# Fitting a nanobody to the helical face of a RelE/ParE toxin

A surface that mixes hydrophobic and acidic side chains poses a chemical problem: a binder must shield the greasy parts from water without burying charges that have no partner. The target here, a type II toxin-antitoxin system RelE/ParE family toxin from Pseudomonadota, presents such a surface, mostly on helices.

Target sequence: MLLVKWRPEAIVALIEIIDYIEQYNPVAAVSLHQTIVVAAEGLSLMPYGFKHGRLSGTREMVVHPNYLVVYRVTEHVEIVMVLHTRQEYPRDVIGPHHSTSRQ

Starting nanobody (VHH) sequence: EVQLVESGGGLVQPGGSLRLSCAASGFEFILATMSWVRQAPGKGLEWIGRIDFKGRTKYNPSLKSLVTISRDNSKNTLYLQMNSLRAEDTATYYCARSYYNPGDNIESYIQDIDYWGQGTTVTVSS

Predicted starting complex, target first:
């Protein structure tokens, strides 16, 4: 059973997704947050269960029809990013701040 | 590997105050919903309150004026501040990790707990 660790940018991405949804449906936002976190923790038992990702050395786990988790397997499971399923990834240098994070 | 370790319990006089701490490890604390639960001698479990990943709190209405839950994400630590303590507040106090339950049924919130600490004992006695 591998330890699951989150990169800071993955934490920020999840919080931004949840904040956006919360404006429209607070119950759905909480449910989605729980779904993603539980699925990411489940990678400790199934680190190789999902397809190789777009970024070399990563895998992608679809956790919801509209969201996926990008992760790596090393001596632990590293949660690299959380994306909308149609979001461009990895992003090129052009427009790195297009999806403005909220504060 | 998930660990929750409570501290700060002990003997306190009626009317006194006490702050309990809970050190967390083995999971991403900043993303977790955390809870406090107590059990008085010979009694069932009583849910005290919770704090979610954004710092939003919810309390058992019967305890709301007596307790404050807070978290320090930089130290992976959950706190319970208790004031104006009474003999009936004598109990073992447990730190817990929980899934957020959006319903209003407080009795079901204990069912959402997936990890429990060992507890710390608070005795309110003169």
């Amino acid at each position: 059973m591998l330890l699951v660790k989150w990169r800071p940018e993955a934490i920020v991405a999840l919080i931004e997704i949840i904040d956006y949804i919360e404006q429209y449906n607070p119950v759905a936002a909480v449910s989605l947050h729980q779904t993603i976190v539980v699925a990411a923790e489940g990678l400790s038992l199934m680190p190789y269960g999902f397809k190789h990702g777009r970024l070399s050395g990563t895998r992608e786990m679809v956790v919801h029809p509209n969201y996926l988790v990008v992760y790596r397997v090393t001596e632990h499971v590293e949660i690299v990013m959380v994306l909308h399923t149609r979001q461009e990834y990895p992003r090129d240098v052009i427009g790195p701040h297009h999806s403005t994070s909220r504060q | 590997e998930v660990q929750l370790v409570e501290s700060g319990g002990g003997l306190v006089q009626p009317g006194g105050s006490l702050r309990l701490s809970c050190a967390a490890s083995g999971f991403e604390f900043i993303l977790a919903t955390m809870s406090w639960v107590r059990q008085a001698p010979g009694k069932g479990l009583e849910w005290i309150g919770r704090i979610d990943f954004k710092g939003r709190t919810k309390y058992n209405p019967s305890l709301k004026s007596l307790v404050t839950i807070s978290r320090d994400n930089s130290k992976n630590t959950l706190y319970l501040q208790m004031n104006s303590l009474r003999a009936e507040d004598t109990a073992t106090y447990y730190c817990a990790r929980s899934y957020y339950n959006p319903g209003d049924n407080i009795e079901s919130y204990i069912q959402d707990i997936d990890y429990w600490g060992q507890g710390t004992t608070v005795t309110v006695s003169s």

Every structure and effect described here comes from a computed prediction of the interface, and none has been measured. Residues are numbered sequentially along each chain, not by an antibody scheme. Each mutant is compared with the parent sequence, meaning the best design up to that point.

## The acidic side chains

What happens when Lys54Ala shortens a side chain in the binder's CDR2 loop?

Prediction: The modelled interaction gets far weaker. Lys54 forms salt bridges with target Asp19 and Glu22, whereas the mutant cannot be placed reliably on the toxin. Alanine has neither charge nor reach, which probably explains the loss.

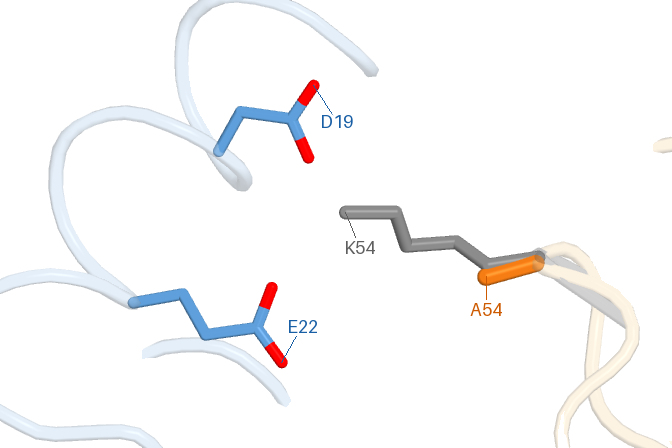
Lys54Ala is overlaid on the parent's pose beside target Asp19 and Glu22, with the old side chain gray, the new one orange and target residues blue. Dashes in these pictures mark polar contacts in a single prediction; a bond that most other predictions lack is treated as absent in the text.

How does the binder respond to Arg97Asn in CDR3?

Prediction: A much weaker modelled interaction results. Arg97 pairs with target Glu41 in a salt bridge, and with asparagine no dependable pose emerges. A short, neutral amide seems a poor substitute for a long, positive side chain.

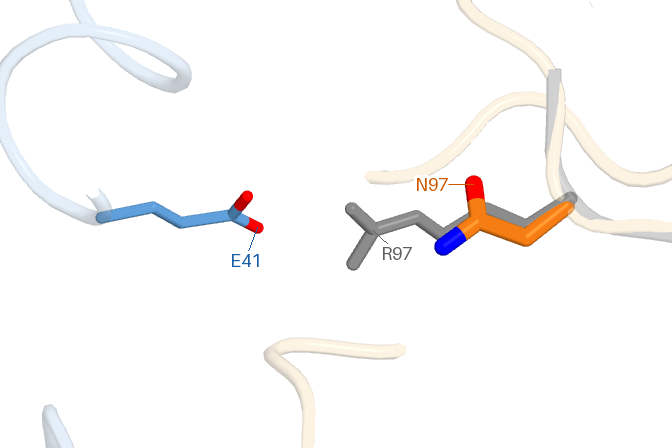
Arg97Asn is overlaid on the parent's pose next to target Glu41.

## The hydrophobic surfaces under CDR1 and CDR3

What does Glu28Phe do in CDR1?

Prediction: It weakens the modelled interaction. Binder Glu28 rests against target Trp6 and Ile11, and although these might seem good neighbors for an aromatic ring, the mutant's placement is uncertain. A hydrophobic neighborhood alone appears to be a poor guide here.

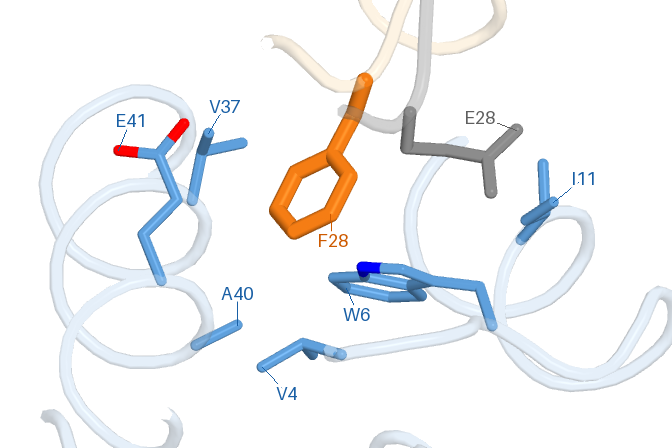
Glu28Phe is shown with target Val4, Trp6, Ile11, Val37, Ala40 and Glu41.

In CDR3, Tyr100Ile trades a ring for a branched chain; what follows?

Prediction: The modelled interaction gets stronger, and this mutant becomes the parent sequence. Tyr100 lies against target Val30 and makes a backbone hydrogen bond to Gln34. Ile100 keeps only the Val30 contact at this stage, but binder Phe53 gains contact with target Ile15. The smaller side chain may let the binder settle more snugly.

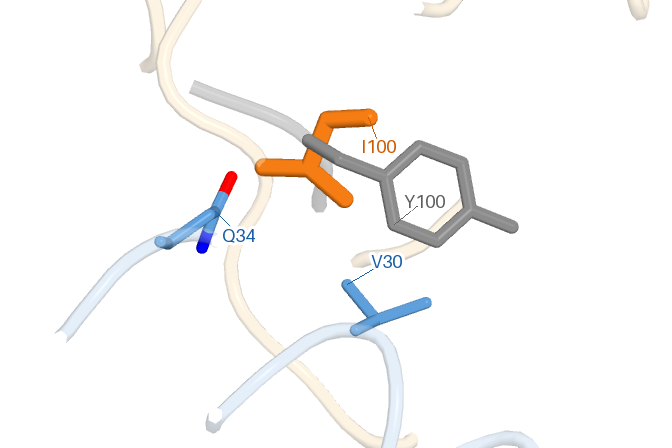
Tyr100Ile is shown with target Val30 and Gln34.

How does Glu28Met, with its flexible, uncharged chain, fare in CDR1?

Prediction: This mutant has a weaker modelled interaction. Methionine touches target Trp6 and Ile11 just as glutamate does, so the contacts do not explain the difference.

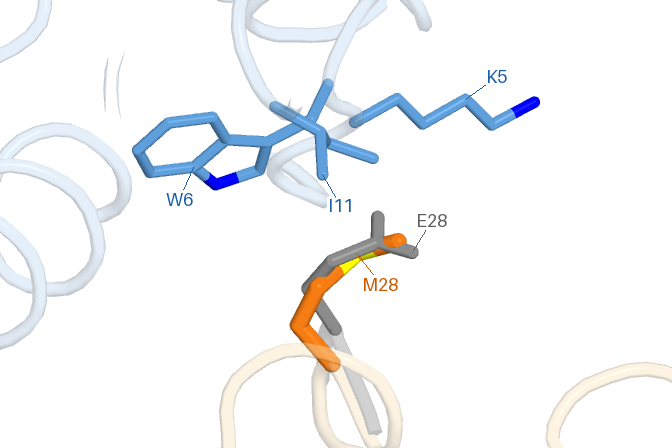
Glu28Met appears beside target Lys5, Trp6 and Ile11.

What is the effect of adding a ring to CDR3 through Gly103Phe?

Prediction: The modelled interaction strengthens, so Phe103 joins Ile100 in the parent sequence. Neither glycine nor phenylalanine makes lasting contact with the target here. An effect on loop shape is possible, since glycine allows unusual backbone freedom, but the contacts offer no explanation.

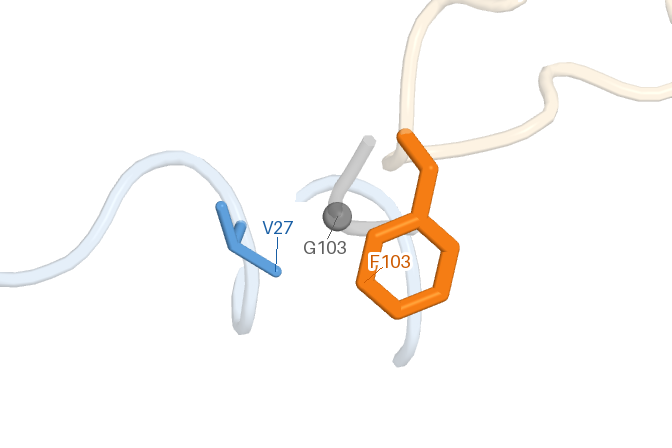
Gly103Phe is drawn with target Val27.

What comes of trimming a carbon from CDR1 with Leu31Val?

Prediction: The modelled interaction becomes far weaker. Binder Leu31 nestles among target Trp6, Ile11, Leu14, Ile15 and Val37, while its backbone hydrogen bonds to His33. The valine mutant has no convincing pose. Valine is shorter and branches nearer the backbone, so it probably cannot fill the same space.

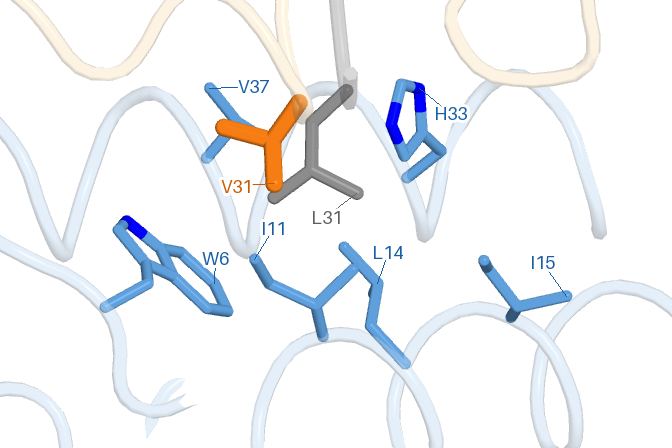
Leu31Val is shown among target Trp6, Ile11, Leu14, Ile15, His33 and Val37.

And what of Leu31Tyr, which puts a larger side chain there?

Prediction: Again the modelled interaction is much weaker. Leucine's fit within the hydrophobic cluster gives way to an uncertain placement of the binder. Tyrosine's rigid ring may be too bulky, and its hydroxyl would find few partners among nonpolar side chains.

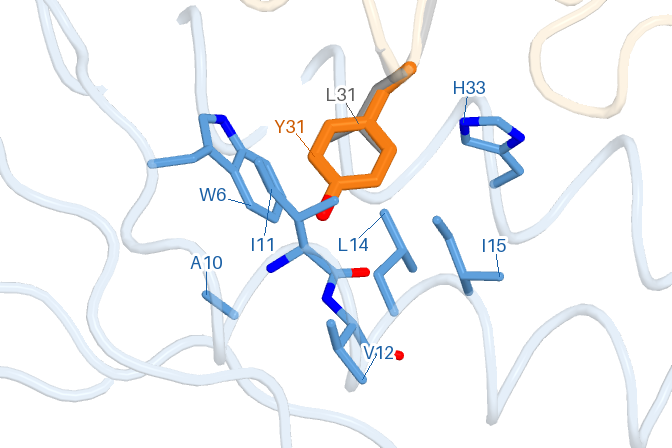
Leu31Tyr is overlaid on the parent's pose with target Trp6, Ala10, Ile11, Val12, Leu14, Ile15 and His33.

How does Tyr99Arg, which adds a positive charge to CDR3, compare?

Prediction: It gives a stronger modelled interaction and is carried into the parent sequence. Tyr99 leans on target Gln34 and Val38, while Arg99 only grazes Gln34. Elsewhere, binder Ile100 gains packing against target His33 and Gln34, and binder Pro102 against target Val30. Binder Leu31 loses touch with target Ile11, and binder Lys54 loses its salt bridge to target Glu22. The benefit may come from a reseated CDR3, as the arginine shows no salt bridge of its own.

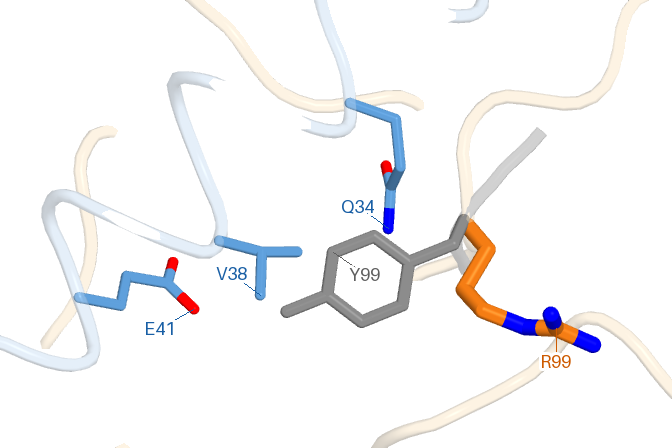
Tyr99Arg is shown with target Gln34, Val38 and Glu41.

## The CDR2 contacts and the neighboring loops

Lys54Asn keeps a polar group in CDR2 but removes its charge; what is the result?

Prediction: The modelled interaction weakens sharply. The salt bridge from Lys54 to target Asp19 becomes a hydrogen bond from asparagine. Together with the alanine mutant, this suggests that the position needs positive charge, reach or both, and that polarity alone is insufficient.

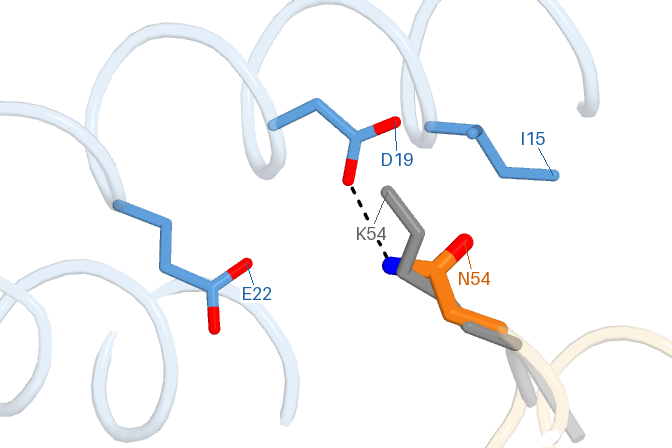
Lys54Asn appears with target Ile15, Asp19 and Glu22.

What happens next door with Phe53Asn?

Prediction: This mutation makes the modelled interaction far weaker. Binder Phe53 presses against target Ile15 and His33, which asparagine scarcely reaches. The binder also shifts, and its Ile100 stops packing against target Gln34. The ring therefore seems to help position the binder as a whole.

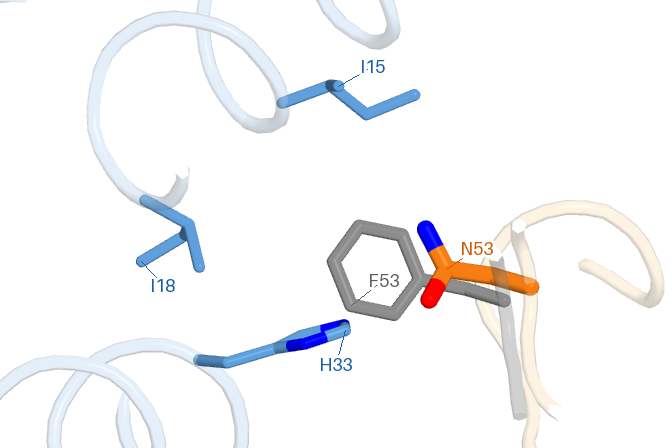
Phe53Asn is shown with target Ile15, Ile18 and His33.

Back in CDR1, where does Glu28Val leave the design?

Prediction: The modelled interaction is weaker than that of the parent sequence. Valine keeps glutamate's contact with target Trp6 but loses Ile11. That loss cannot be the whole story at this position, because methionine keeps both and also falls behind. Glutamate's charge or polarity may contribute in a way the contacts do not reveal.

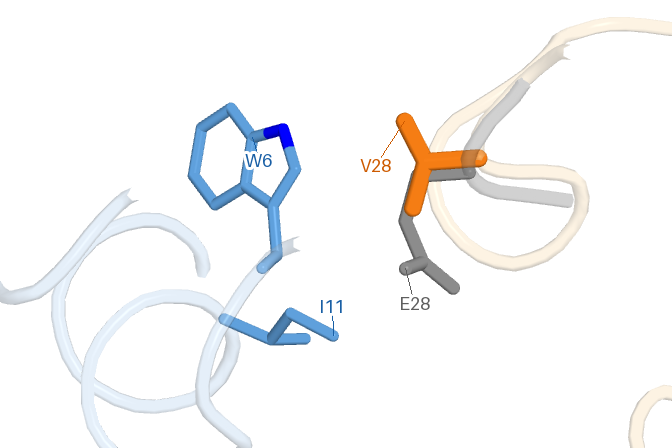
Glu28Val is drawn beside target Trp6 and Ile11.

How does adding a hydroxyl to CDR2 through Phe53Tyr play out?

Prediction: The modelled interaction is essentially unchanged, and the parent sequence keeps phenylalanine. Tyrosine preserves the packing against target Ile15 and His33 and adds a hydrogen bond to Asp19. That bond may only repay the cost of taking both polar groups away from water.

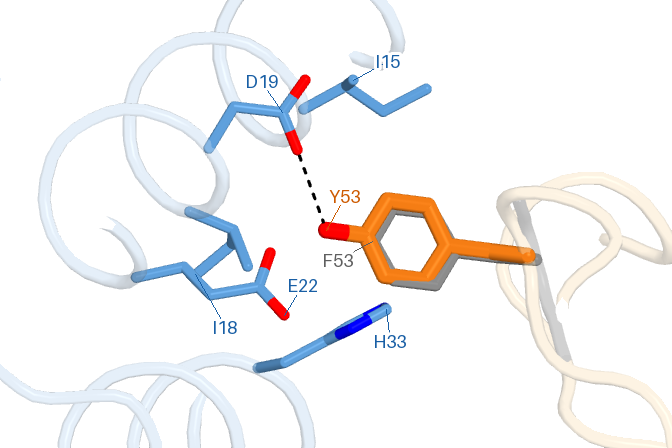
Phe53Tyr is shown with target Ile15, Ile18, Asp19, Glu22 and His33.

What if Phe53Met replaces the ring with a flexible hydrophobic chain?

Prediction: A weaker modelled interaction follows. Methionine still meets target Ile15 and His33, and binder Lys54 regains its salt bridge to target Glu22, but binder Leu31 loses contact with target Ile15. A flat ring may support the surrounding packing better than a flexible chain does.

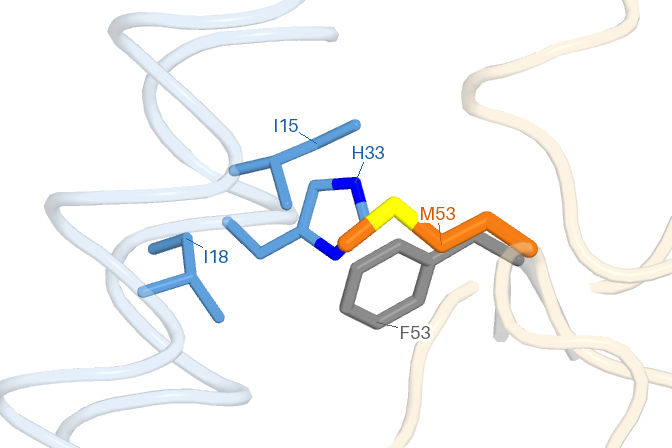
Phe53Met appears beside target Ile15, Ile18 and His33.

How does the amide of Phe53Gln serve at the same position?

Prediction: The modelled interaction gets much weaker. Glutamine lies against target His33 and hydrogen bonds to it, but gives up the contact with Ile15. Binder Ile100 also loses its packing against target Gln34, although binder Lys54 again pairs with target Glu22. Both amides fare worse than methionine, which suggests that hydrophobic cover for Ile15 matters more than extra polar bonds.

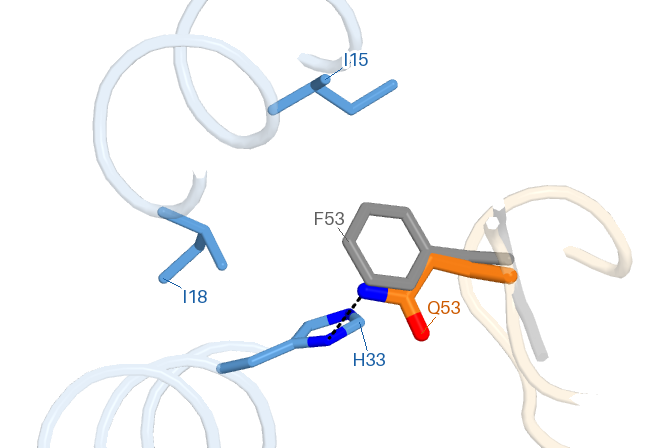
Phe53Gln is drawn with target Ile15, Ile18 and His33.

What does Leu31Phe, an aromatic substitution without a hydroxyl, do in CDR1?

Prediction: It greatly weakens the modelled interaction. In this parent sequence, Leu31 contacts target Trp6, Leu14, Ile15 and Val37 and keeps its backbone hydrogen bond to His33, whereas the mutant finds no reliable pose. Tyrosine's hydroxyl is thus unlikely to be its only problem. Valine, tyrosine and phenylalanine together point to a need for leucine's size and shape.

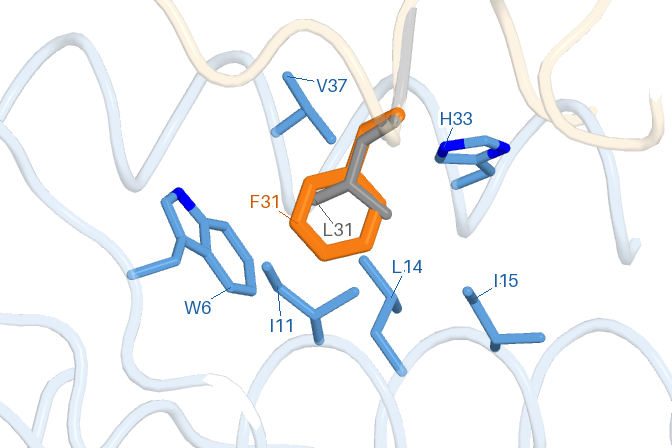
Leu31Phe is overlaid on the parent's pose with target Trp6, Ile11, Leu14, Ile15, His33 and Val37.

What follows when Asn101Trp places a large ring system in CDR3?

Prediction: The modelled interaction gets weaker. Tryptophan, like asparagine, merely brushes target Val30, so its bulk adds no real packing. Binder Lys54 recovers its salt bridge to target Glu22, leaving the decline unexplained by the contacts.

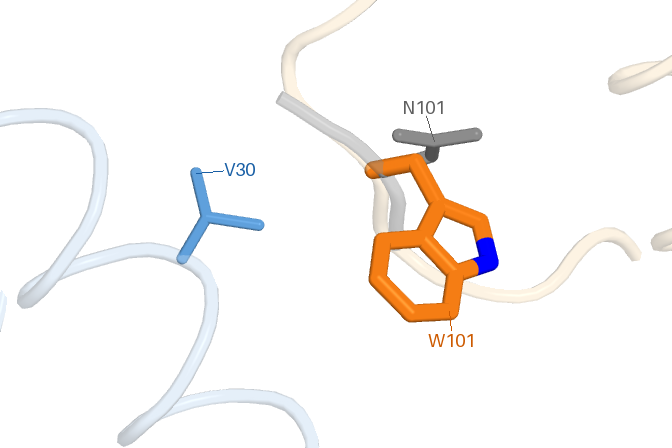
Asn101Trp is shown beside target Val30.

## The whole interface

The best design of the series carries Tyr99Arg, Tyr100Ile and Gly103Phe, all in CDR3. Its modelled interaction is far stronger than that of the starting nanobody, and its interface is predicted with moderate confidence.

Final sequence: EVQLVESGGGLVQPGGSLRLSCAASGFEFILATMSWVRQAPGKGLEWIGRIDFKGRTKYNPSLKSLVTISRDNSKNTLYLQMNSLRAEDTATYYCARSRINPFDNIESYIQDIDYWGQGTTVTVSS

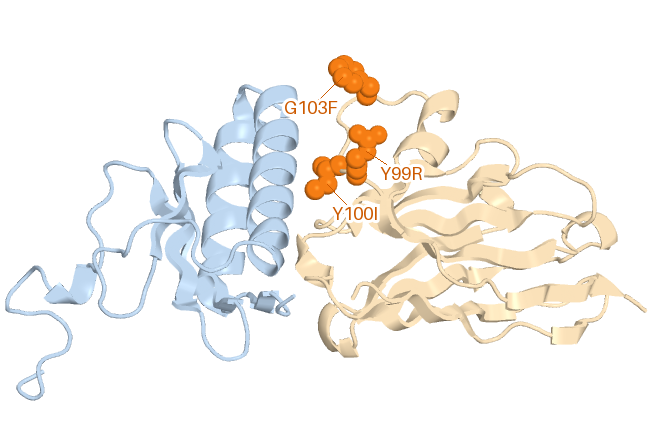
The final complex shows the target in pale blue and the binder in pale orange, with side chains that differ from the start as orange spheres.

The predictions favor a closely fitted hydrophobic center. Binder position 31 calls for leucine, set among target Trp6, Leu14, Ile15 and Val37. Position 53 calls for an aromatic ring, phenylalanine or tyrosine, against target Ile15 and His33. Beside this center, binder Glu28 outperforms each hydrophobic replacement tried against target Trp6 and Ile11.

For the target's acids, the predictions favor long, positive partners: binder Lys54 for Asp19 and binder Arg97 for Glu41. Binder Arg56 also pairs with target Glu22, and binder Ile30 touches target Ile11, though no mutant tests either. In CDR3, the preferred arrangement has Ile100 against target Val30, His33 and Gln34, with a backbone hydrogen bond to Gln34, and Pro102 against target Val27 and Val30. Binder Arg99 and Phe103 are favored despite making little or no direct contact.

On these predictions, the changes to avoid are short, neutral residues at binder positions 54 and 97, valine or aromatic rings at 31, loss of the ring at 53 (especially to an amide), hydrophobic replacements at 28 and tryptophan at 101.